# Mutating a minibinder against a Bacteroidota toxin

The starting design was a 90-residue minibinder that laid its first helix and the adjoining loops across a mostly helical face of a Bacteroidota toxin.

Target (possibly a single domain of the toxin): MANFKFTNKAVEDLSKIWDYTFEVWSERQADIYYESLISDCQKIADNTSLGKNYDGITQNLLGIKSNRHIIFYRSLNDNHVEIARILHERMDLKKKINE

Starting binder: NKLSPNEIKINSLLVKLRIYQYGLSPKSQEEVQKGLAHLKASGKAVKSGDKKKLKEARDFFKKLAAKSDEDGAKLANEIVEFLDALIAQQ

Folding the sequences together gives this model.
Amino acid sequence: MANFKFTNKAVEDLSKIWDYTFEVWSERQADIYYESLISDCQKIADNTSLGKNYDGITQNLLGIKSNRHIIFYRSLNDNHVEIARILHERMDLKKKINE
Amino acid sequence: NKLSPNEIKINSLLVKLRIYQYGLSPKSQEEVQKGLAHLKASGKAVKSGDKKKLKEARDFFKKLAAKSDEDGAKLANEIVEFLDALIAQQ
């Protein structure tokens, strides 16, 4: 199984998503949404070509829609994937990624 | 419902624990799952003033740090520092 890892910013993104989902919905829904995002990260690690090219934002950036968010990632050497950000689809993606 | 600063920190630590357990052996995942339960209980214990539960959680994470790889030990010790601060506030 190919491995994936999260940047510090991606960990912060996940934490904020969990908190928001908890506040709006419930703990159960926050856990379900979290597990769905992690499942999609595993699918990316299993086939890194699934995502769309987002090189209009920055070079070598790929992204795939997961629920209401886009999981941004880069393929690293030897079947490793770095999850760079997890941003809501309605955010200013270029601004958030270039911060 | 708004989350308090302590609840936000607890939830952040819960997310970090969940990320950390990915890729661990089933036995190691069981230990982290016990940690998740302890940390969730700490959120309730802060509201109720149950210092005993906070100390139980702190002691669990001290043991977990001693059993873990470098990344797990760093995270477990971060949790110990947070729990110590909560205990001091009670």

In the middle, binder Val15 and Ile19 covered target Phe6, Val11, Leu14 and Ser15. At one end, binder Leu3 rested on target Asp19, Phe22 and Glu23, while binder Asn11 lay against target Trp18 and hydrogen-bonded to Asp19. At the other, binder Tyr22 reached Phe4 on a target strand. Binder Arg18 and Lys40 formed salt bridges with target Asp31 and Glu27, respectively.

All structures and effects on binding described here were computed, not measured.

## L3I

L3I gave a predicted loss. Leucine had touched target Asp19, Phe22 and Glu23, but with isoleucine the binder could not be placed reliably, leaving no new contacts to interpret.

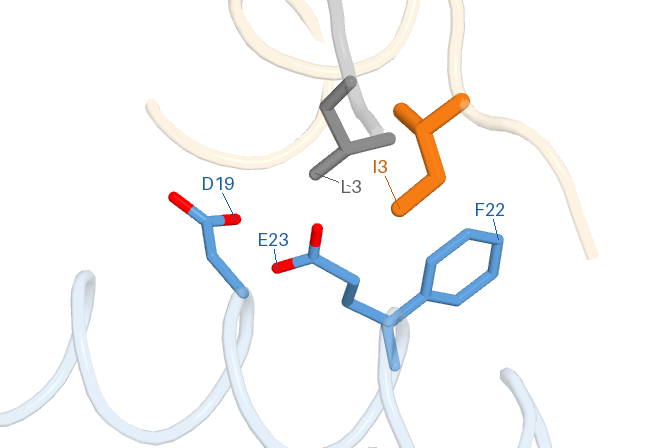
L3I, with the old side chain in gray, the new one in orange, and target Asp19, Phe22 and Glu23 in blue. Here and below, any dashes link polar atoms that lie close in one sampled model; some don't hold up in repeat predictions, and the text doesn't count them.

## L3F+S12Y

By the model, L3F+S12Y was less likely to bind. Aromatic rings replaced binder Leu3 and Ser12, the latter of which had only grazed target Ser15, and no dependable complex emerged. Either ring may have crowded the interface.

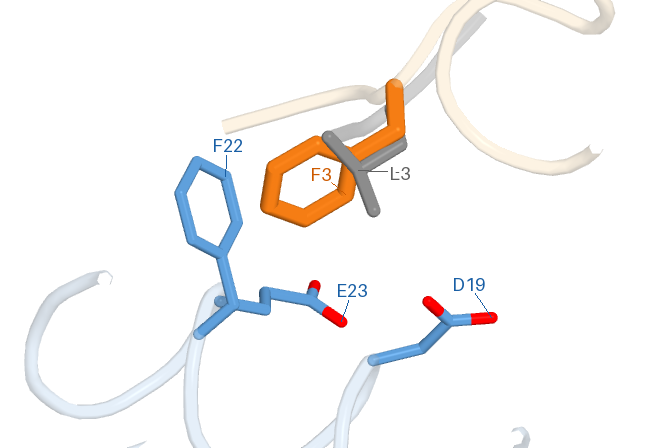
L3F beside target Asp19, Phe22 and Glu23.

## R18K+Y22F

R18K+Y22F also came out as a predicted loss, with uncertain docking. Binder Arg18 had paired with target Asp31, and binder Tyr22 had hydrogen-bonded to target Gln42. Lysine has a shorter reach and phenylalanine lacks the hydroxyl, so either could have contributed.

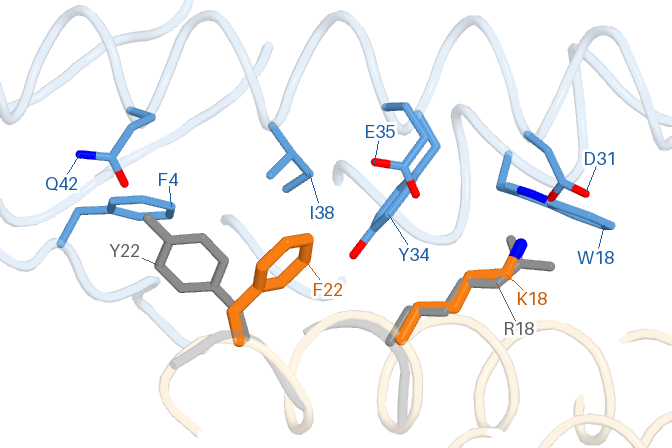
R18K+Y22F laid onto the earlier pose, with target residues including Phe4, Asp31, Tyr34 and Gln42.

## N1D

N1D made binding less likely in the model. Binder Asn1 had brushed target Glu23, and the mutant found no convincing placement. An added negative charge near that glutamate may have been unfavorable.

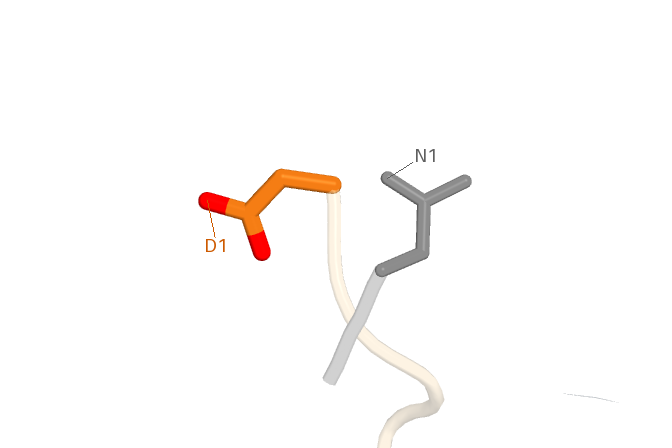
N1D, with no target residue close enough to draw.

## I8R+I19V

I8R+I19V brought a predicted gain and became the working design. Binder Ile8 had hardly reached target Asp19, whereas the longer, positive arginine formed a salt bridge with target Glu23. Binder Val19 stayed against target Phe6 but gave up Val11. Charge pairing is a plausible explanation, although neither mutation was tested alone.

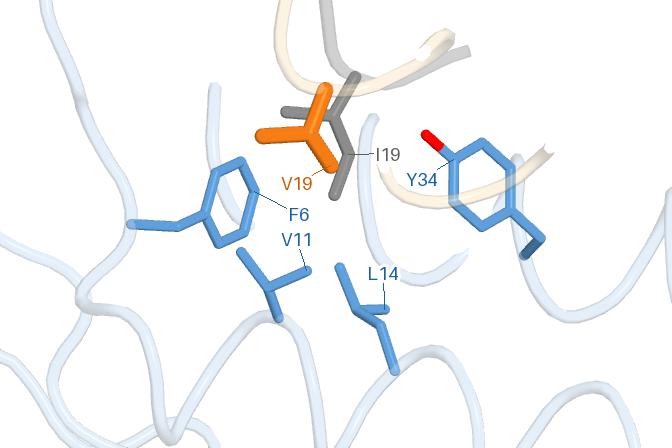
I19V among target Phe6, Val11, Leu14 and Tyr34.

## N1W+Y22F

For N1W+Y22F, the predicted loss was large. In the working design, binder Asn1 hydrogen-bonded to the target backbone at Phe22 and Trp25, and binder Tyr22 lay against target Ala2 and Ile38. The candidate had no trustworthy pose. Losing the asparagine's amide may have mattered, but so may losing the tyrosine's hydroxyl.

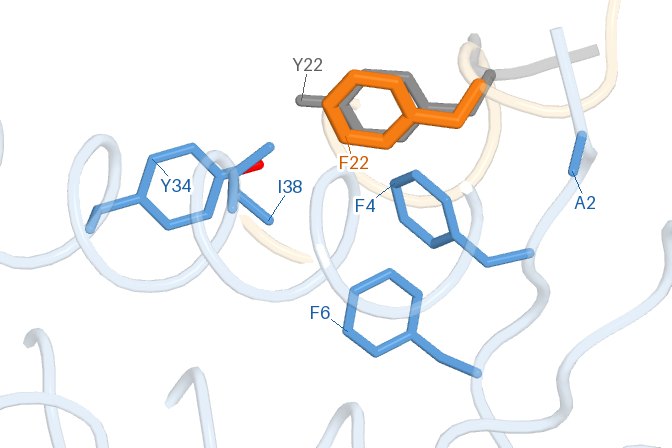
Y22F with target Ala2, Phe4, Phe6, Tyr34 and Ile38.

## N1P+N11P

The model rated N1P+N11P less likely to bind and could not settle on a complex. The mutations replaced both the binder's hydrogen-bonding Asn1 and its Asn11, which leaned on target Trp18. Proline lacks a backbone NH, so at position 11 it may also have disturbed the first helix.

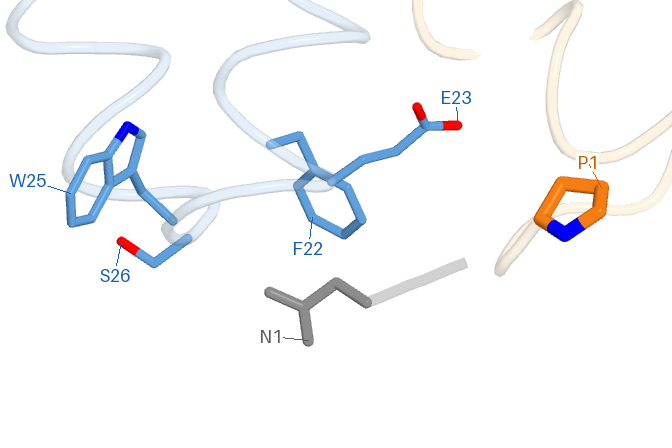
N1P laid onto the earlier pose, near target Phe22, Glu23, Trp25 and Ser26.

## L3W

L3W produced a predicted loss. Leucine's fit against target Asp19, Phe22 and Glu23 gave way to an unresolved binding mode. Together with the earlier candidates, this suggested that rings or branching near the backbone suited the position poorly.

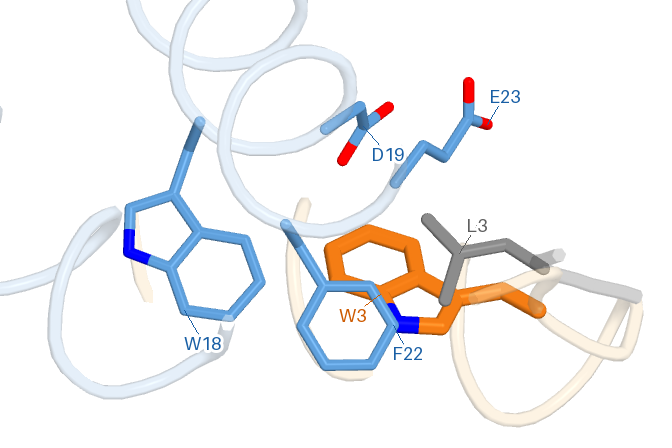
L3W next to target Trp18, Asp19, Phe22 and Glu23.

## L14S+D71N

With L14S+D71N, the design was more likely to bind, by the model, and both mutations were carried forward. Binder position 14 had no steady target contact before or after. Binder Asp71, on the fourth helix, had none either, but Asn71 met target Asn8 and hydrogen-bonded to it. An amide can donate as well as accept hydrogen bonds, which may have helped, though the two mutations were not separated.

Elsewhere, binder Ser12 gained a hydrogen bond to target Ser15, and binder Lys16 a salt bridge with target Glu12. Binder Asn1 lost its bond to target Trp25, and binder Leu3 retained only target Phe22.

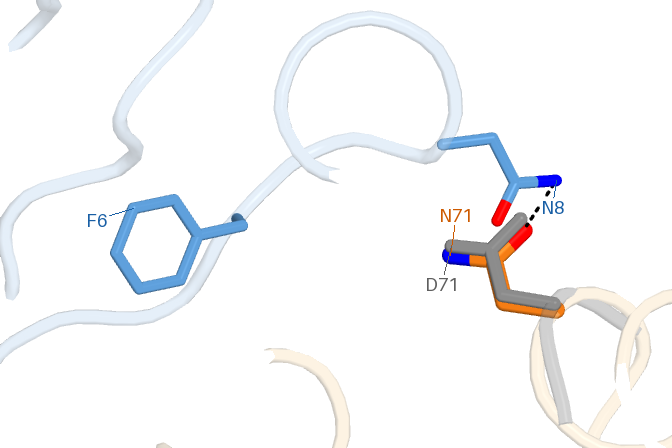
D71N near target Phe6 and Asn8, with the old binder laid onto the new pose.

## K16W+R18L

K16W+R18L led to a predicted loss. Binder Trp16 touched target Asn8 and Val11 but could not replace lysine's salt bridge with Glu12. Binder Leu18 settled against target Tyr34, which arginine had only skimmed in the working design. The pose shifted, and binder Ser12 lost its hydrogen bond. Removing positive charges near acidic target residues probably cost more than the new packing returned.

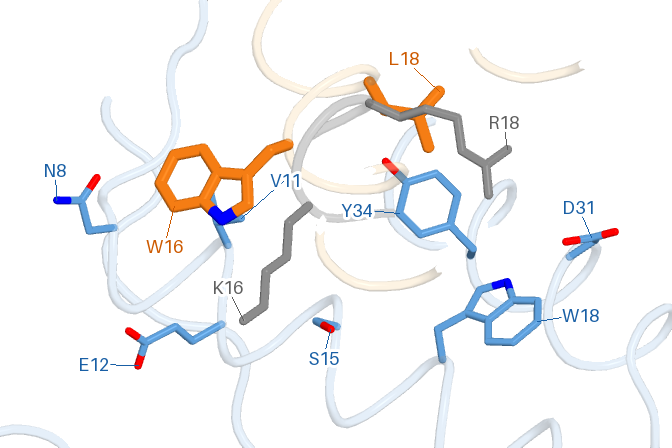
K16W+R18L with target residues including Asn8, Val11, Glu12, Asp31 and Tyr34.

## R18K

R18K alone left predicted binding essentially unchanged and was not kept. Arginine had made glancing contact with target Trp18, Asp31 and Tyr34, and lysine did so only with Tyr34. Either positive side chain seemed acceptable in this background.

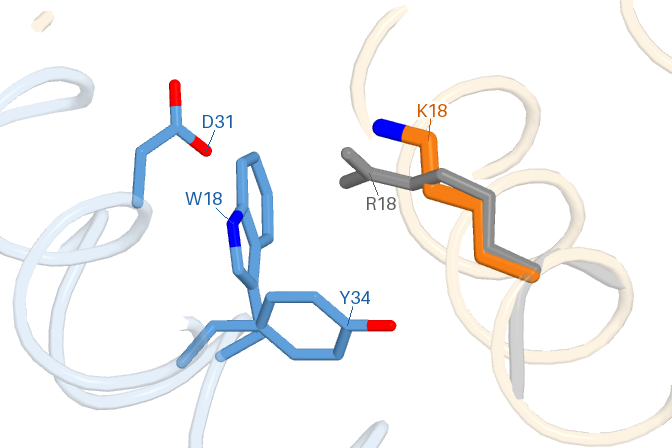
R18K facing target Trp18, Asp31 and Tyr34.

## R18M

The R18M candidate was less likely to bind, according to the model. Methionine lay more firmly on target Tyr34 than arginine had, but the binder shifted, separating its Ser12 from target Ser15 and its Val15 from target Trp18. Since lysine was tolerated, positive charge near target Asp31 may have helped orient the helix.

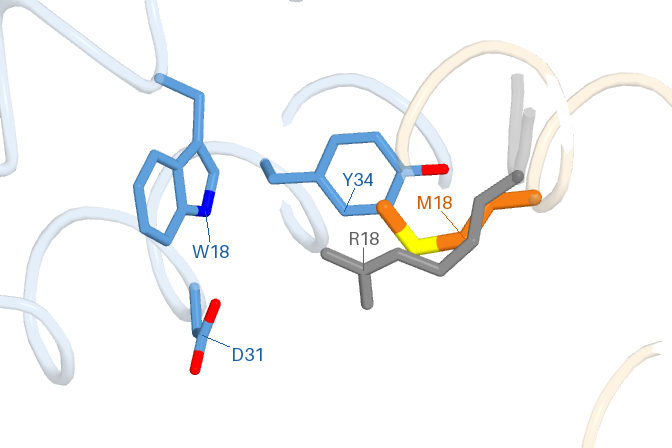
R18M facing target Trp18, Asp31 and Tyr34.

## V19T

V19T delivered a large predicted gain and joined the working design. By now, binder Val19 sat among target Phe6, Val11, Leu14 and Tyr34. Threonine kept the first three contacts and hydrogen-bonded to Tyr34, while binder Gly23 gained a backbone-to-backbone hydrogen bond with target Phe4. Threonine has nearly the shape of valine, so it likely supplied a polar partner for the tyrosine without sacrificing the hydrophobic fit.

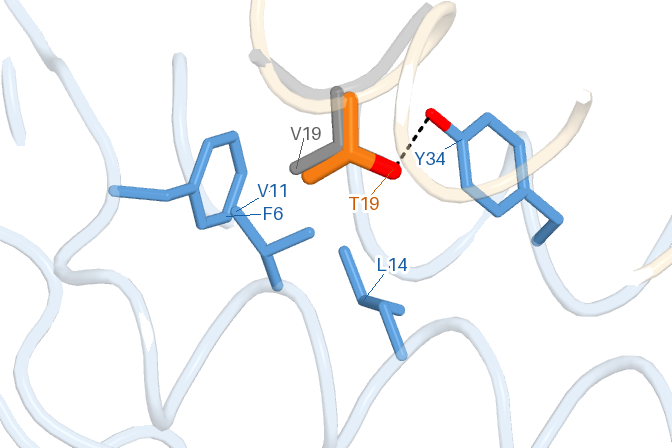
V19T among target Phe6, Val11, Leu14 and Tyr34.

## V32I

V32I made no appreciable difference to predicted binding, so valine stayed. Neither side chain at this site on the binder's second helix made lasting contact with the target.

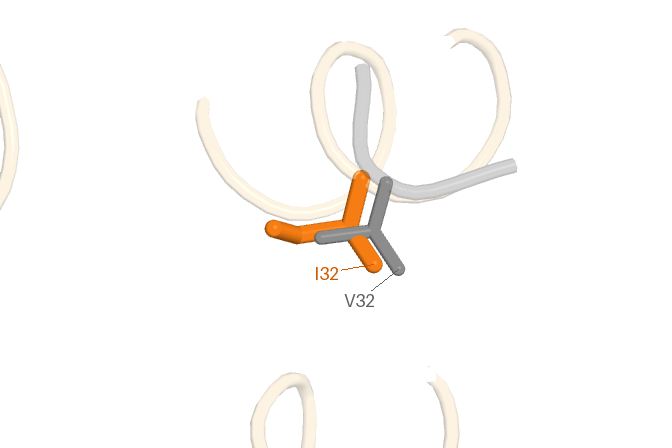
V32I, with no target residue close enough to draw.

## L3Q

L3Q was neutral in the model and was not adopted. Glutamine touched target Phe22 as leucine had, and binder Asn1 regained its bond to the backbone of target Trp25. Its flexibility may explain the tolerance, although position 3 was also less engaged than when the earlier replacements were tried.

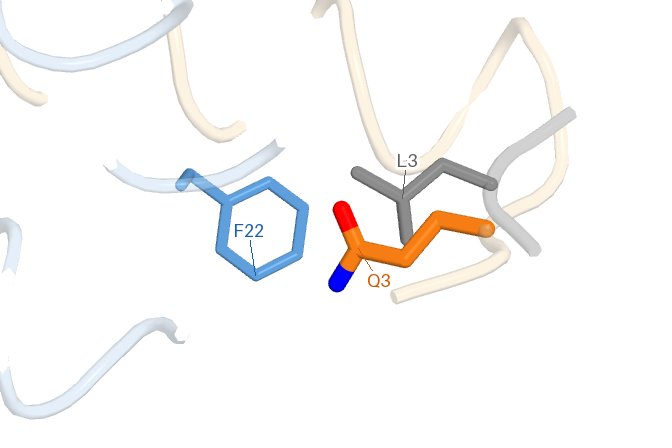
L3Q beside target Phe22.

## Y20F+K74L

Predicted binding held level with Y20F+K74L, and the working design stayed as it was. Binder position 20 had no persistent target contact with either ring, and replacing binder Lys74 removed only a faint touch on target Asn8.

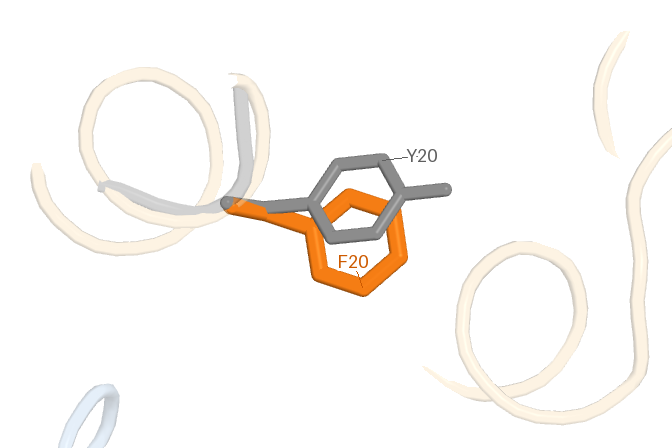
Y20F, with no target residue close enough to draw.

## N11D+Y22D

N11D+Y22D was far less likely to bind, by the model, and yielded no reliable complex. Binder Asn11 had rested on target Trp18, and binder Tyr22 on target Phe4, Phe6 and Ile38. Burying a carboxylate against either nonpolar surface would probably be costly, as would losing the tyrosine ring.

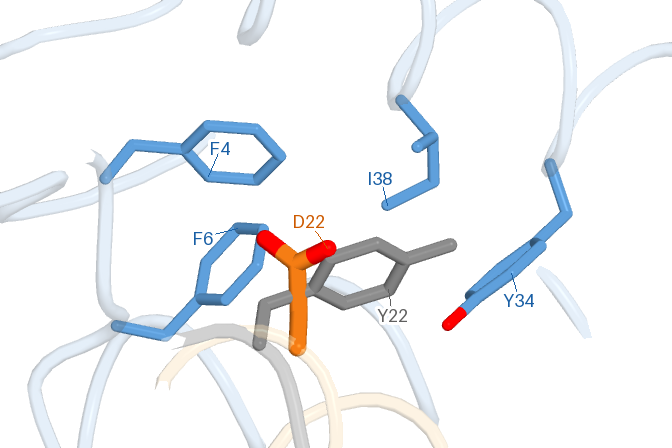
Y22D laid onto the earlier pose, with target Phe4, Phe6, Tyr34 and Ile38.

## R8G+G23T

A large predicted loss followed R8G+G23T. Binder Arg8 had by then only a marginal contact with target Glu23, and glycine had no steady one. Binder Thr23 leaned on target Phe6, but Gly23's backbone bond to target Phe4 was gone. The pose shifted, with binder Tyr22 bonding to the backbone of target Phe6 and binder Ser12 and Val15 leaving target Ser15. Threonine may have altered the strand pairing, glycine may have loosened the helix, or both.

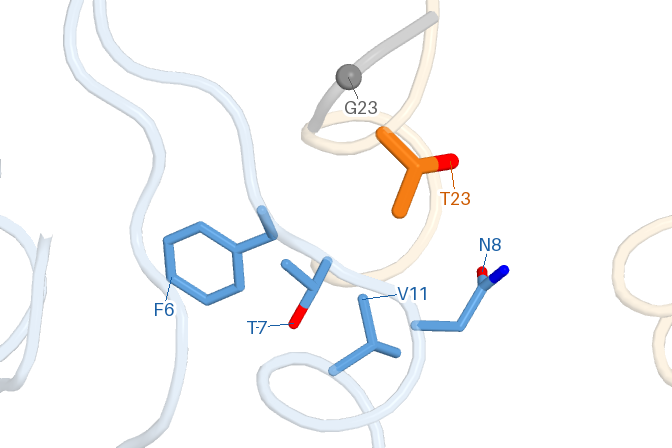
G23T near target Phe6, Thr7, Asn8 and Val11, with the old binder laid onto the new pose.

## The final design: I8R+L14S+I19T+D71N

The best design was the one reached with V19T. By the model, it was far more likely to bind than the start, and its interface was confidently predicted.

Final binder: NKLSPNERKINSLSVKLRTYQYGLSPKSQEEVQKGLAHLKASGKAVKSGDKKKLKEARDFFKKLAAKSDENGAKLANEIVEFLDALIAQQ

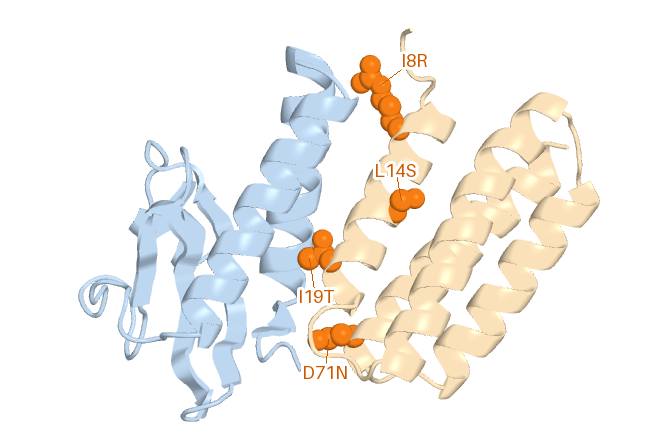
The final complex, with the target in pale blue, the binder in pale orange and side chains that differ from the start as orange spheres.

## What the predictions favor

The clearest preference was for threonine at binder position 19, fitting against target Phe6, Val11 and Leu14 while hydrogen-bonding to Tyr34. Around it, the favored interface placed a compact hydrophobe, binder Val15, against target Trp18 and Tyr34, and an aromatic, binder Tyr22, against target Phe4, Phe6 and Ile38. Binder Gly23 paired with the target strand.

The predictions also favored positive side chains at binder positions 16 and 18, which ended in salt bridges with target Glu12 and Asp31. Neutral polar residues completed the surface, with binder Asn11, Ser12 and Asn71 meeting target Trp18, Ser15 and Asn8, respectively. Leucine or glutamine served at binder position 3, against target Phe22.

The model argued against isoleucine or aromatics at binder position 3 and against trading the charge at 18 for a hydrophobe. On the weaker evidence of paired mutations, it also disfavored tryptophan at 16, aspartate at 11 or 22, proline or glycine within the first helix, and threonine in place of Gly23.